A leucine at the start of a helix, just past a loop glycine, was the landmark of this site on the anti-sigma regulatory factor from Actinokineospora globicatena. The binder set against it was a helical minibinder of 67 residues.

Target sequence: MELRVDASHSQLPLVRTVSAAVAMRRDYDIDSIADLRLLVDEACAMLLGRAVPFGTLEVRLQVAEGGVLVRCVVPVLDEVPLERSGLGWTLVSSLAEWVRDEVRPGPVFSELVIEFGMANRTGQE

Starting binder: PSAREQIHALLERLLGEGEISLTVIVRVLTRALEEAPFYPESELVEVAEEILAEEVPKAEEEARRNN

All structures here were computed, and every outcome was read from those predicted complexes, with nothing measured at the bench.

That leucine, the target's Leu87, belonged to a greasy stretch with Leu91, Leu95 and Leu38, bordered by the charges of Arg16, Arg37, Asp41 and Glu42. From the binder's first helix, Arg4 formed a salt bridge with Glu42 and His8 a hydrogen bond to it, while His8, Leu11 and Glu12 gathered around Leu87. From its second helix, Ile25 also reached Leu87, Val26 rested on Leu38 and Leu95, and Leu33 lay against Arg16, Leu38 and Asp41. Each variant was built on the running best and compared with it, and every swap named below is in the binder.

The first variant combined R4L with L29A and was predicted to be severely damaging. The model could no longer place the binder with confidence. Arg4 had paired with the target's Glu42 and leaned on Ala45, and leucine cannot replace that charge. Leu29 had only grazed the target's Leu38, Glu42, Leu87 and Leu91, though shortening it could have left a hollow among them. Either swap may have been responsible.

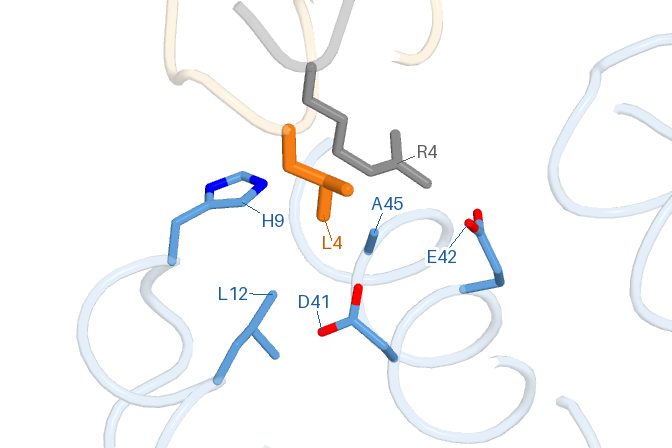
R4L near the target's Asp41, Glu42 and Ala45, with the old side chain in gray, the new one in orange and target residues in blue. Only one of the repeated predictions is pictured each time, with dashes for its possible hydrogen bonds; the text counts only contacts that most of the models share.

A32M was predicted to be advantageous, and it became the running best. Neither alanine nor methionine at this second-helix position made a consistent contact with the target, so the interface offered no explanation for the gain.

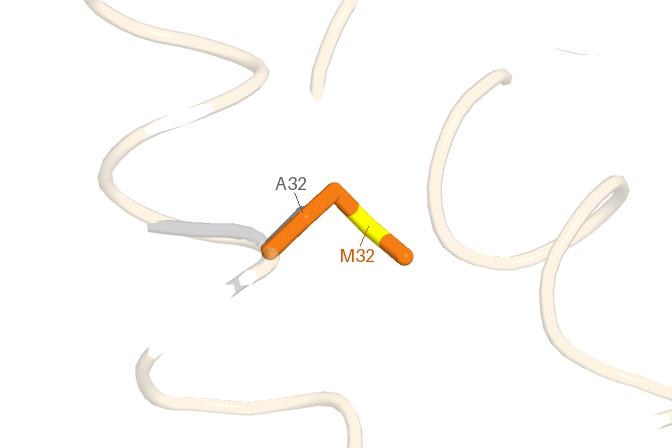
A32M, with no target residue close enough to be drawn.

With L33Q, the binder was far less likely to bind, by the model. Leu33 had been resting on the target's Arg16 and Leu38, whereas the glutamine variant had no reliable placement. A polar amide was probably a poor partner for a surface made of a leucine and the carbon stem of an arginine.

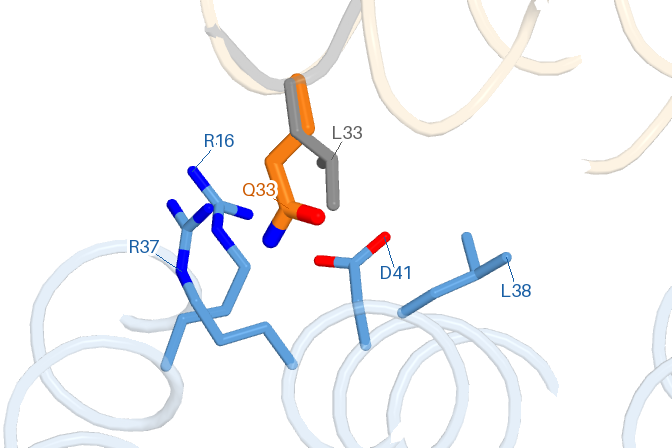
L33Q, laid onto the earlier design's pose, beside the target's Arg16, Arg37, Leu38 and Asp41.

L33S, at the same position, was predicted to be harmful. Serine gave up the contacts with the target's Arg16 and Leu38 and merely brushed Arg37. It seemed too short, as well as too polar, to cover that patch.

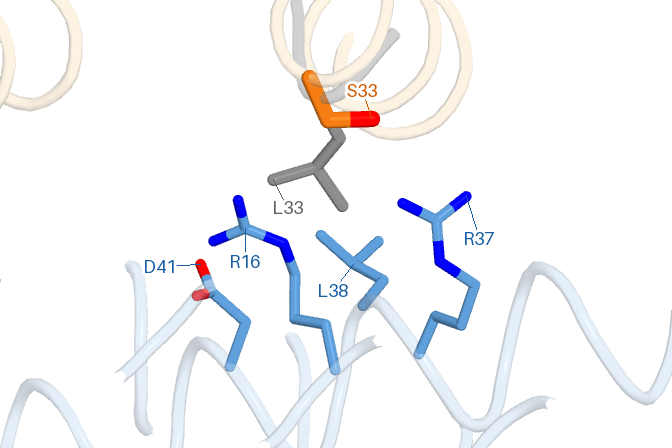
L33S with the target's Arg16, Arg37, Leu38 and Asp41.

Two swaps in the first helix, L11V and E12D, were together predicted to be very damaging. Leu11 and Glu12 had both pressed against the target's Leu87, and Glu12 had also hydrogen-bonded to its backbone. Each replacement was a carbon shorter, and both barely reached the leucine. The binder appeared to have loosened its hold on that residue, though this variant could not apportion the blame.

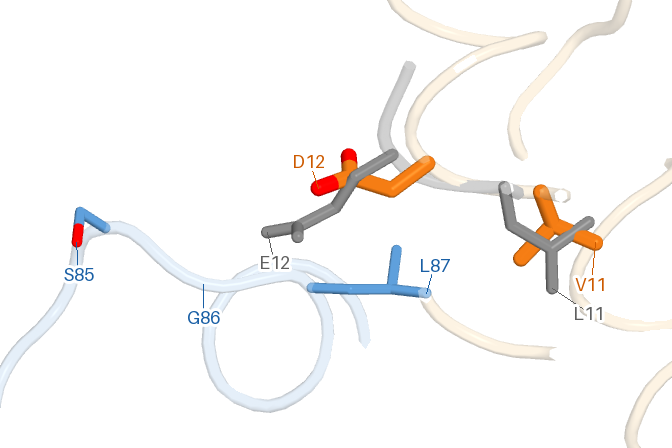
L11V and E12D beside the target's Ser85, Gly86 and Leu87.

Pairing V26L with L33F made the binder less likely to bind, by the model. Leu26 kept the valine's contacts with the target's Leu38 and Leu95, and Phe33 added Arg37 and Asp41 to the old partners Arg16 and Leu38. The binder's Ile25 also picked up Leu91. However, Glu12 lost both its hydrogen bond and its side-chain contact with Leu87. The added bulk on the second helix may have eased the first helix away, but neither swap could be singled out.

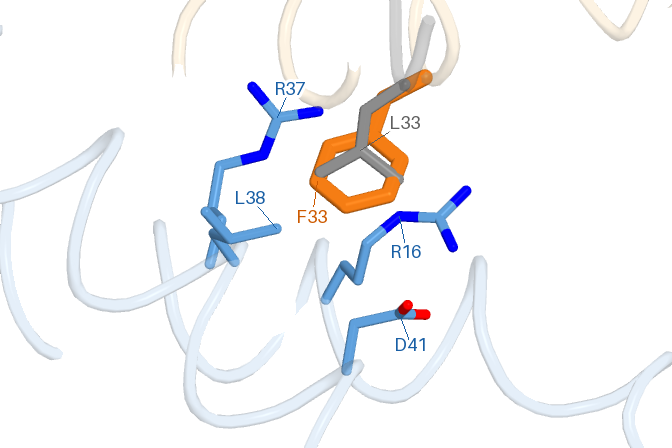
L33F among the target's Arg16, Arg37, Leu38 and Asp41.

The model predicted L33H to be harmful. Histidine stayed against the target's Arg16 and Leu38, and it reached Asp41 and hydrogen-bonded to it. Elsewhere, the binder's Glu12 let go of Leu87 and its Val26 let go of Leu95. The new polar bond evidently did not pay for what was lost along the rest of the interface.

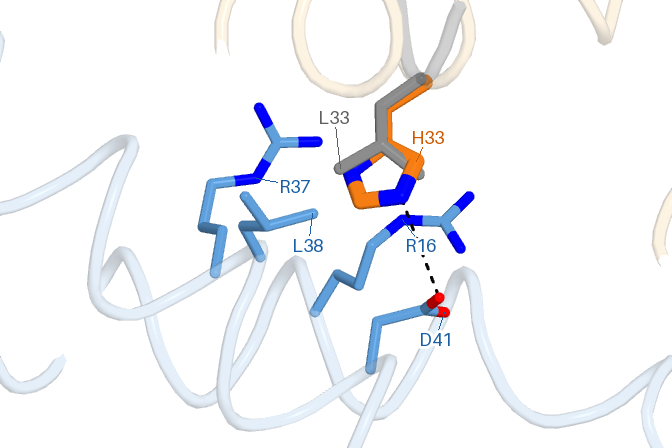
L33H next to the target's Arg16, Arg37, Leu38 and Asp41.

A variant carrying V26I and L33E was predicted to be damaging, and it docked in a different way. Ile26 now met the target's Leu77 instead of Leu38 and Leu95, while Glu33 lay against Pro53 and hydrogen-bonded to the backbone of Phe54. A carboxylate may have been unwelcome beside Leu38 and Asp41, despite the nearby arginines, although the isoleucine could also have contributed to the move.

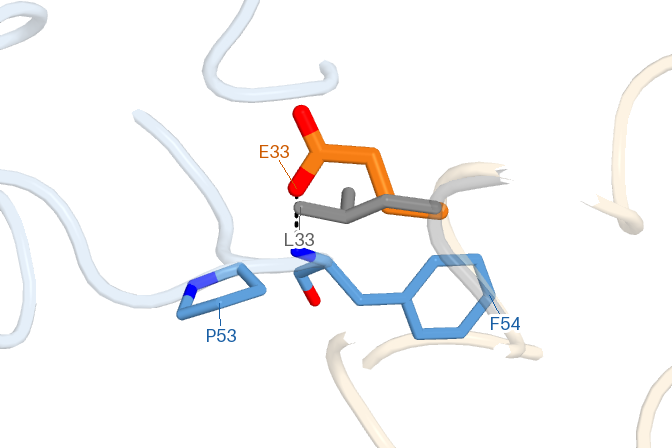
L33E near the target's Pro53 and Phe54, with the old binder laid onto the new pose.

L29Y left the binder much less likely to bind, by the model, with no trustworthy docking. Leu29 had sat just within reach of the target's Leu38, Glu42, Leu87 and Leu91. Those light contacts probably understated how enclosed the position was, and a large ring tipped with a hydroxyl may not have fitted.

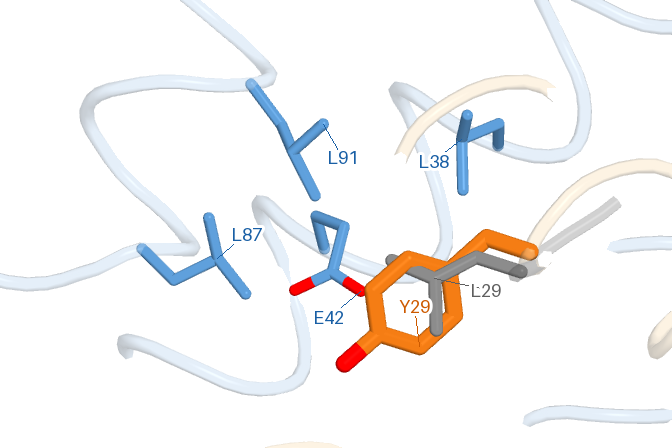
L29Y facing the target's Leu38, Glu42, Leu87 and Leu91.

On its own, E12D was predicted to be tolerated, scoring about level with the running best, and it was not kept. Aspartate lost the hydrogen bond to the backbone of the target's Leu87 but still lay against that residue. The bond therefore looked dispensable, and the earlier double swap had more likely suffered from L11V, or from shortening both neighbours at once.

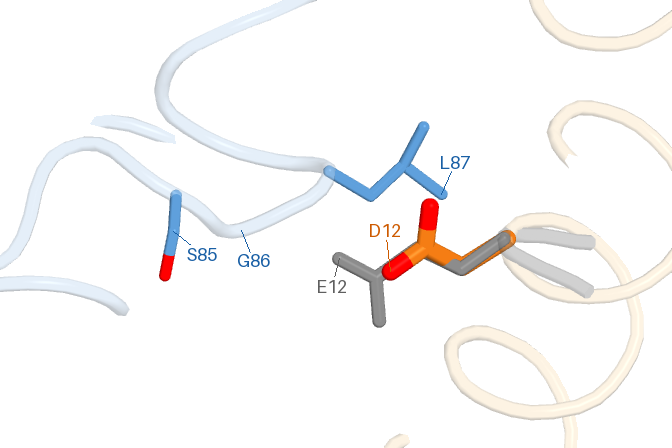
E12D beside the target's Ser85, Gly86 and Leu87.

L33V was predicted to be harmful. Where leucine had rested firmly on the target's Arg16 and Leu38, valine only skimmed those two and Arg37. A new contact between the binder's Leu22 and the target's Thr90 did not make up the difference. Since valine is also nonpolar, position 33 seemed to need reach as well as greasiness.

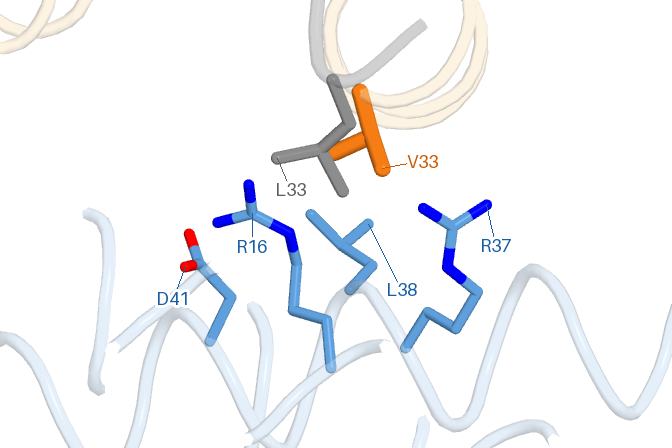
L33V with the target's Arg16, Arg37, Leu38 and Asp41.

Together, I25V and E49K were predicted to be helpful, and both passed into the running best. Val25 touched the target's Leu87 as isoleucine had, and position 49, in the third helix, had no lasting target contact before or after. The binder's Glu12 even lost its hydrogen bond to the Leu87 backbone. The contacts did not account for the improvement, and neither swap could claim it alone.

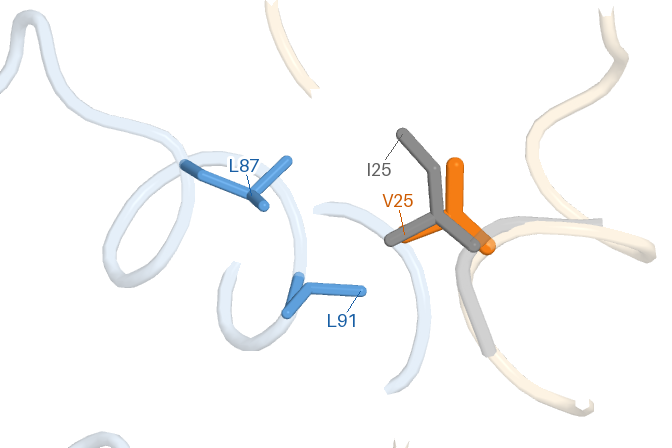
I25V beside the target's Leu87 and Leu91.

The single swap V26A was predicted to be damaging. Val26 had been sitting on the target's Leu95, and alanine came only faintly into contact with Leu38, Leu91 and Leu95. The binder's Leu22 gained Thr90 and Leu91, and its Val25 gained Leu91, as though the helix had settled closer. In this setting, that apparently did not repay the loss of the valine's bulk.

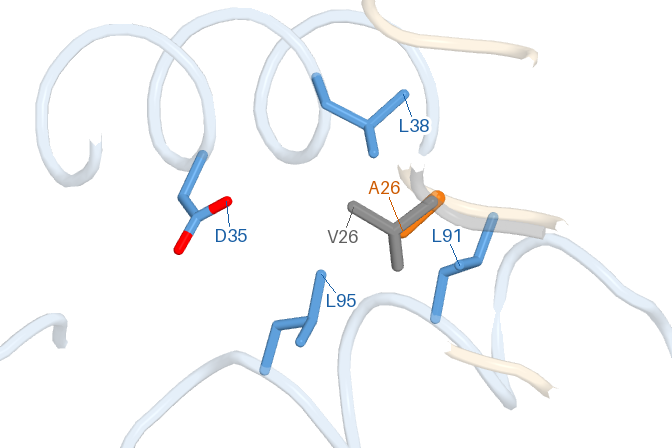
V26A near the target's Asp35, Leu38, Leu91 and Leu95.

L33F, this time alone, made the binder more likely to bind, by the model, and was carried forward. The ring kept the target's Arg16 and Leu38 and extended to Arg37 and Asp41, while the binder's Leu29 came to rest on Leu38. A broad nonpolar face can cover a leucine and lie along arginine side chains, which plausibly suited this patch. The result cast suspicion on V26L in the earlier pairing, although the binder had since acquired I25V and E49K.

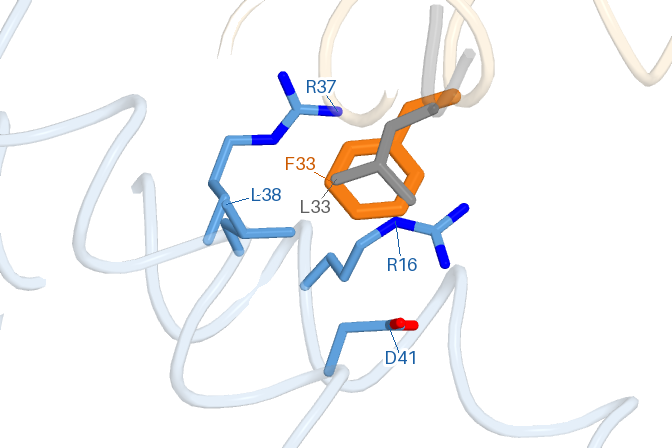
L33F against the target's Arg16, Arg37, Leu38 and Asp41.

The combination of E12V and L22H was predicted to be very harmful, and the model found no convincing arrangement for the complex. Glu12 had lain along the target's Gly86 and Leu87, while Leu22 had hovered by Leu91, Ser94 and Leu95. A branched valine could have disturbed the first helix, or a polar histidine could have been ill suited to those leucines, and the two effects could not be separated.

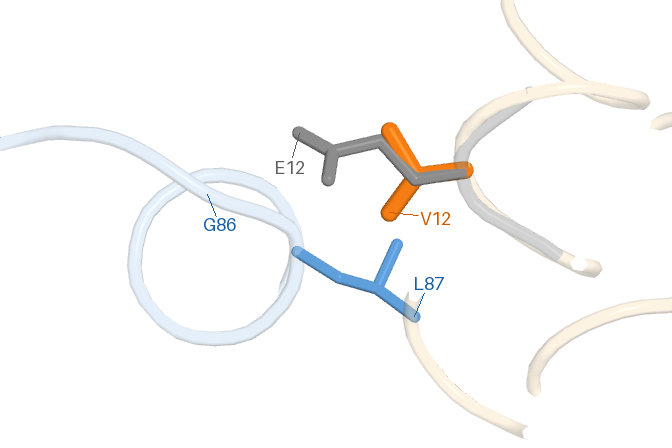
E12V, laid onto the earlier design's pose, near the target's Gly86 and Leu87.

L10Y was predicted to be harmless, but it brought no clear gain and was left behind. Neither side chain at this first-helix position engaged the target consistently, which fitted the neutral result.

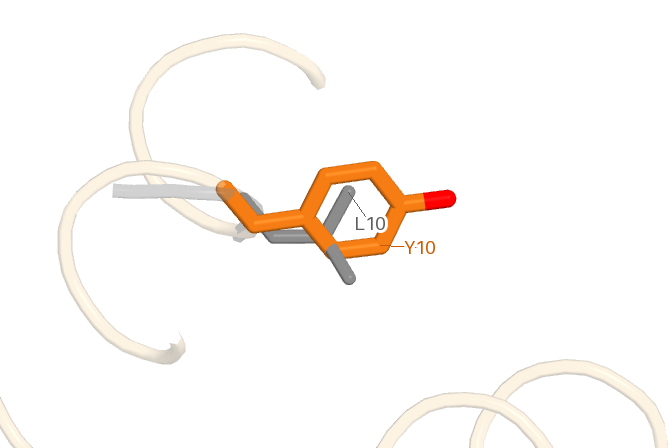
L10Y, with no target residue near enough to be shown.

V26A returned alongside T30V, and the pair was predicted to be advantageous, becoming the new running best. Ala26 gave up the valine's hold on the target's Leu38 and only grazed Leu38, Leu91 and Leu95. Val30, however, lay against Ala34 and Leu38, where threonine had scarcely reached Leu38, and the binder's Leu22 gained Leu91. Exchanging a hydroxyl for a methyl may have let position 30 take over the covering of Leu38. Still, T30V was never tried alone, and Phe33 had arrived since the earlier V26A, so the credit stayed with the pair.

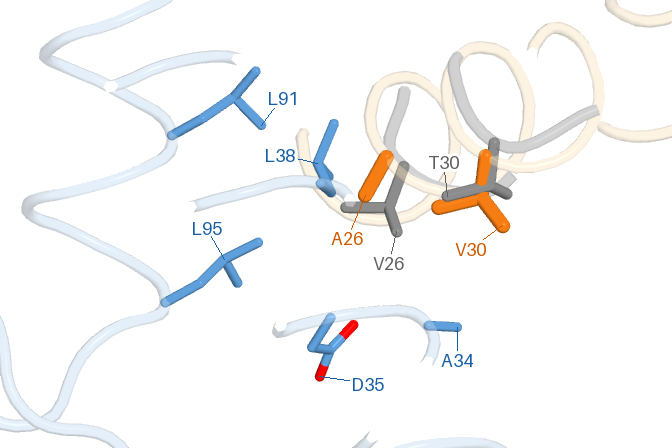
V26A and T30V with the target's Ala34, Asp35, Leu38, Leu91 and Leu95.

By the model, L29N made binding far less likely. Asparagine still lay against the target's Leu38, just as leucine had, so the contacts alone did not show the problem. The likely cost was burying a polar amide on a greasy surface without good hydrogen-bond partners.

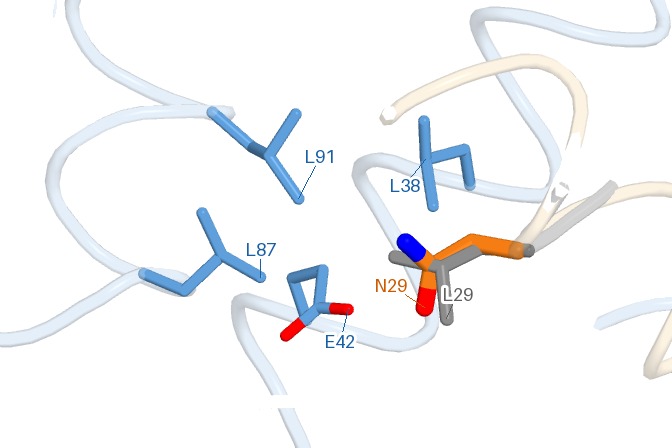
L29N among the target's Leu38, Glu42, Leu87 and Leu91.

V25I with F33L, restoring two starting residues, was predicted to be strongly damaging. Ile25 met the target's Leu87 and Leu91 just as valine had, while Leu33 kept Arg16, Leu38 and Asp41 but lost Arg37. Giving up the ring probably mattered, given what L33F had done alone, though so small a change in contacts did not explain so large a drop, and the isoleucine may have shared in it.

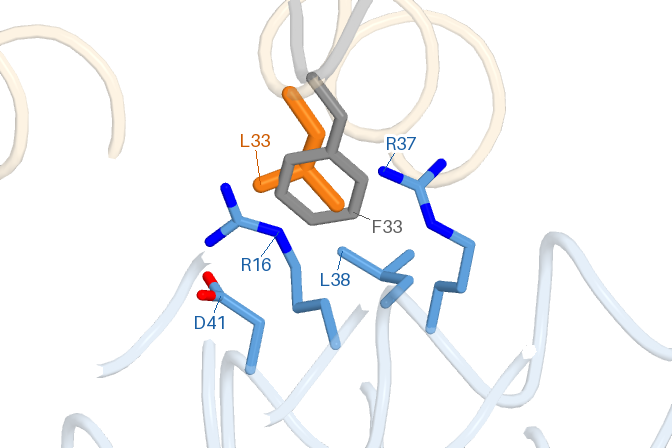
F33L beside the target's Arg16, Arg37, Leu38 and Asp41.

The best design overall therefore carried I25V, V26A, T30V, A32M, L33F and E49K. It was predicted to be far more likely to bind than the starting binder, and its interface was modelled with confidence.

Final binder: PSAREQIHALLERLLGEGEISLTVVARVLVRMFEEAPFYPESELVEVAKEILAEEVPKAEEEARRNN

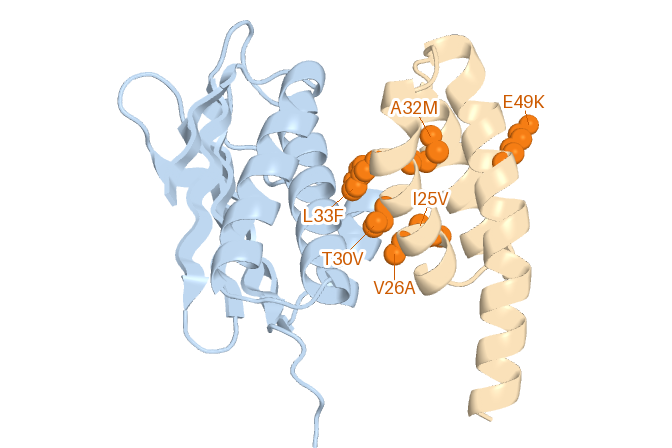
The whole final complex, with the target in pale blue, the binder in pale orange and the side chains that differ from the start as orange spheres.

The predictions favored a binder that laid a nonpolar helix face across the target's leucines and met the surrounding charges at its edges. Position 33 did best with phenylalanine, spanning Arg16, Arg37, Leu38 and Asp41, while shorter or polar residues fared worse than leucine. Position 29 favored leucine against Leu38, with both tyrosine and asparagine strongly disfavored. Leu22 and Val25 covered Leu91, with Val25 also reaching Leu87, and Val30 covered Ala34 and Leu38. Alanine at 26 was favored only in the company of Val30 and Phe33.

At the edges of the final model, the binder's Arg4 formed salt bridges with the target's Asp41 and Glu42, His8 hydrogen-bonded to Glu42, and Glu34 paired with Arg37. His8 and Glu12 also lay against Leu87, where Glu12 had regained its backbone hydrogen bond, although aspartate had been tolerated at that position. The predictions argued against putting polar groups onto the leucine surface or shortening positions 11 and 12 together, and, on the evidence of paired swaps only, against disturbing Arg4 or Leu22.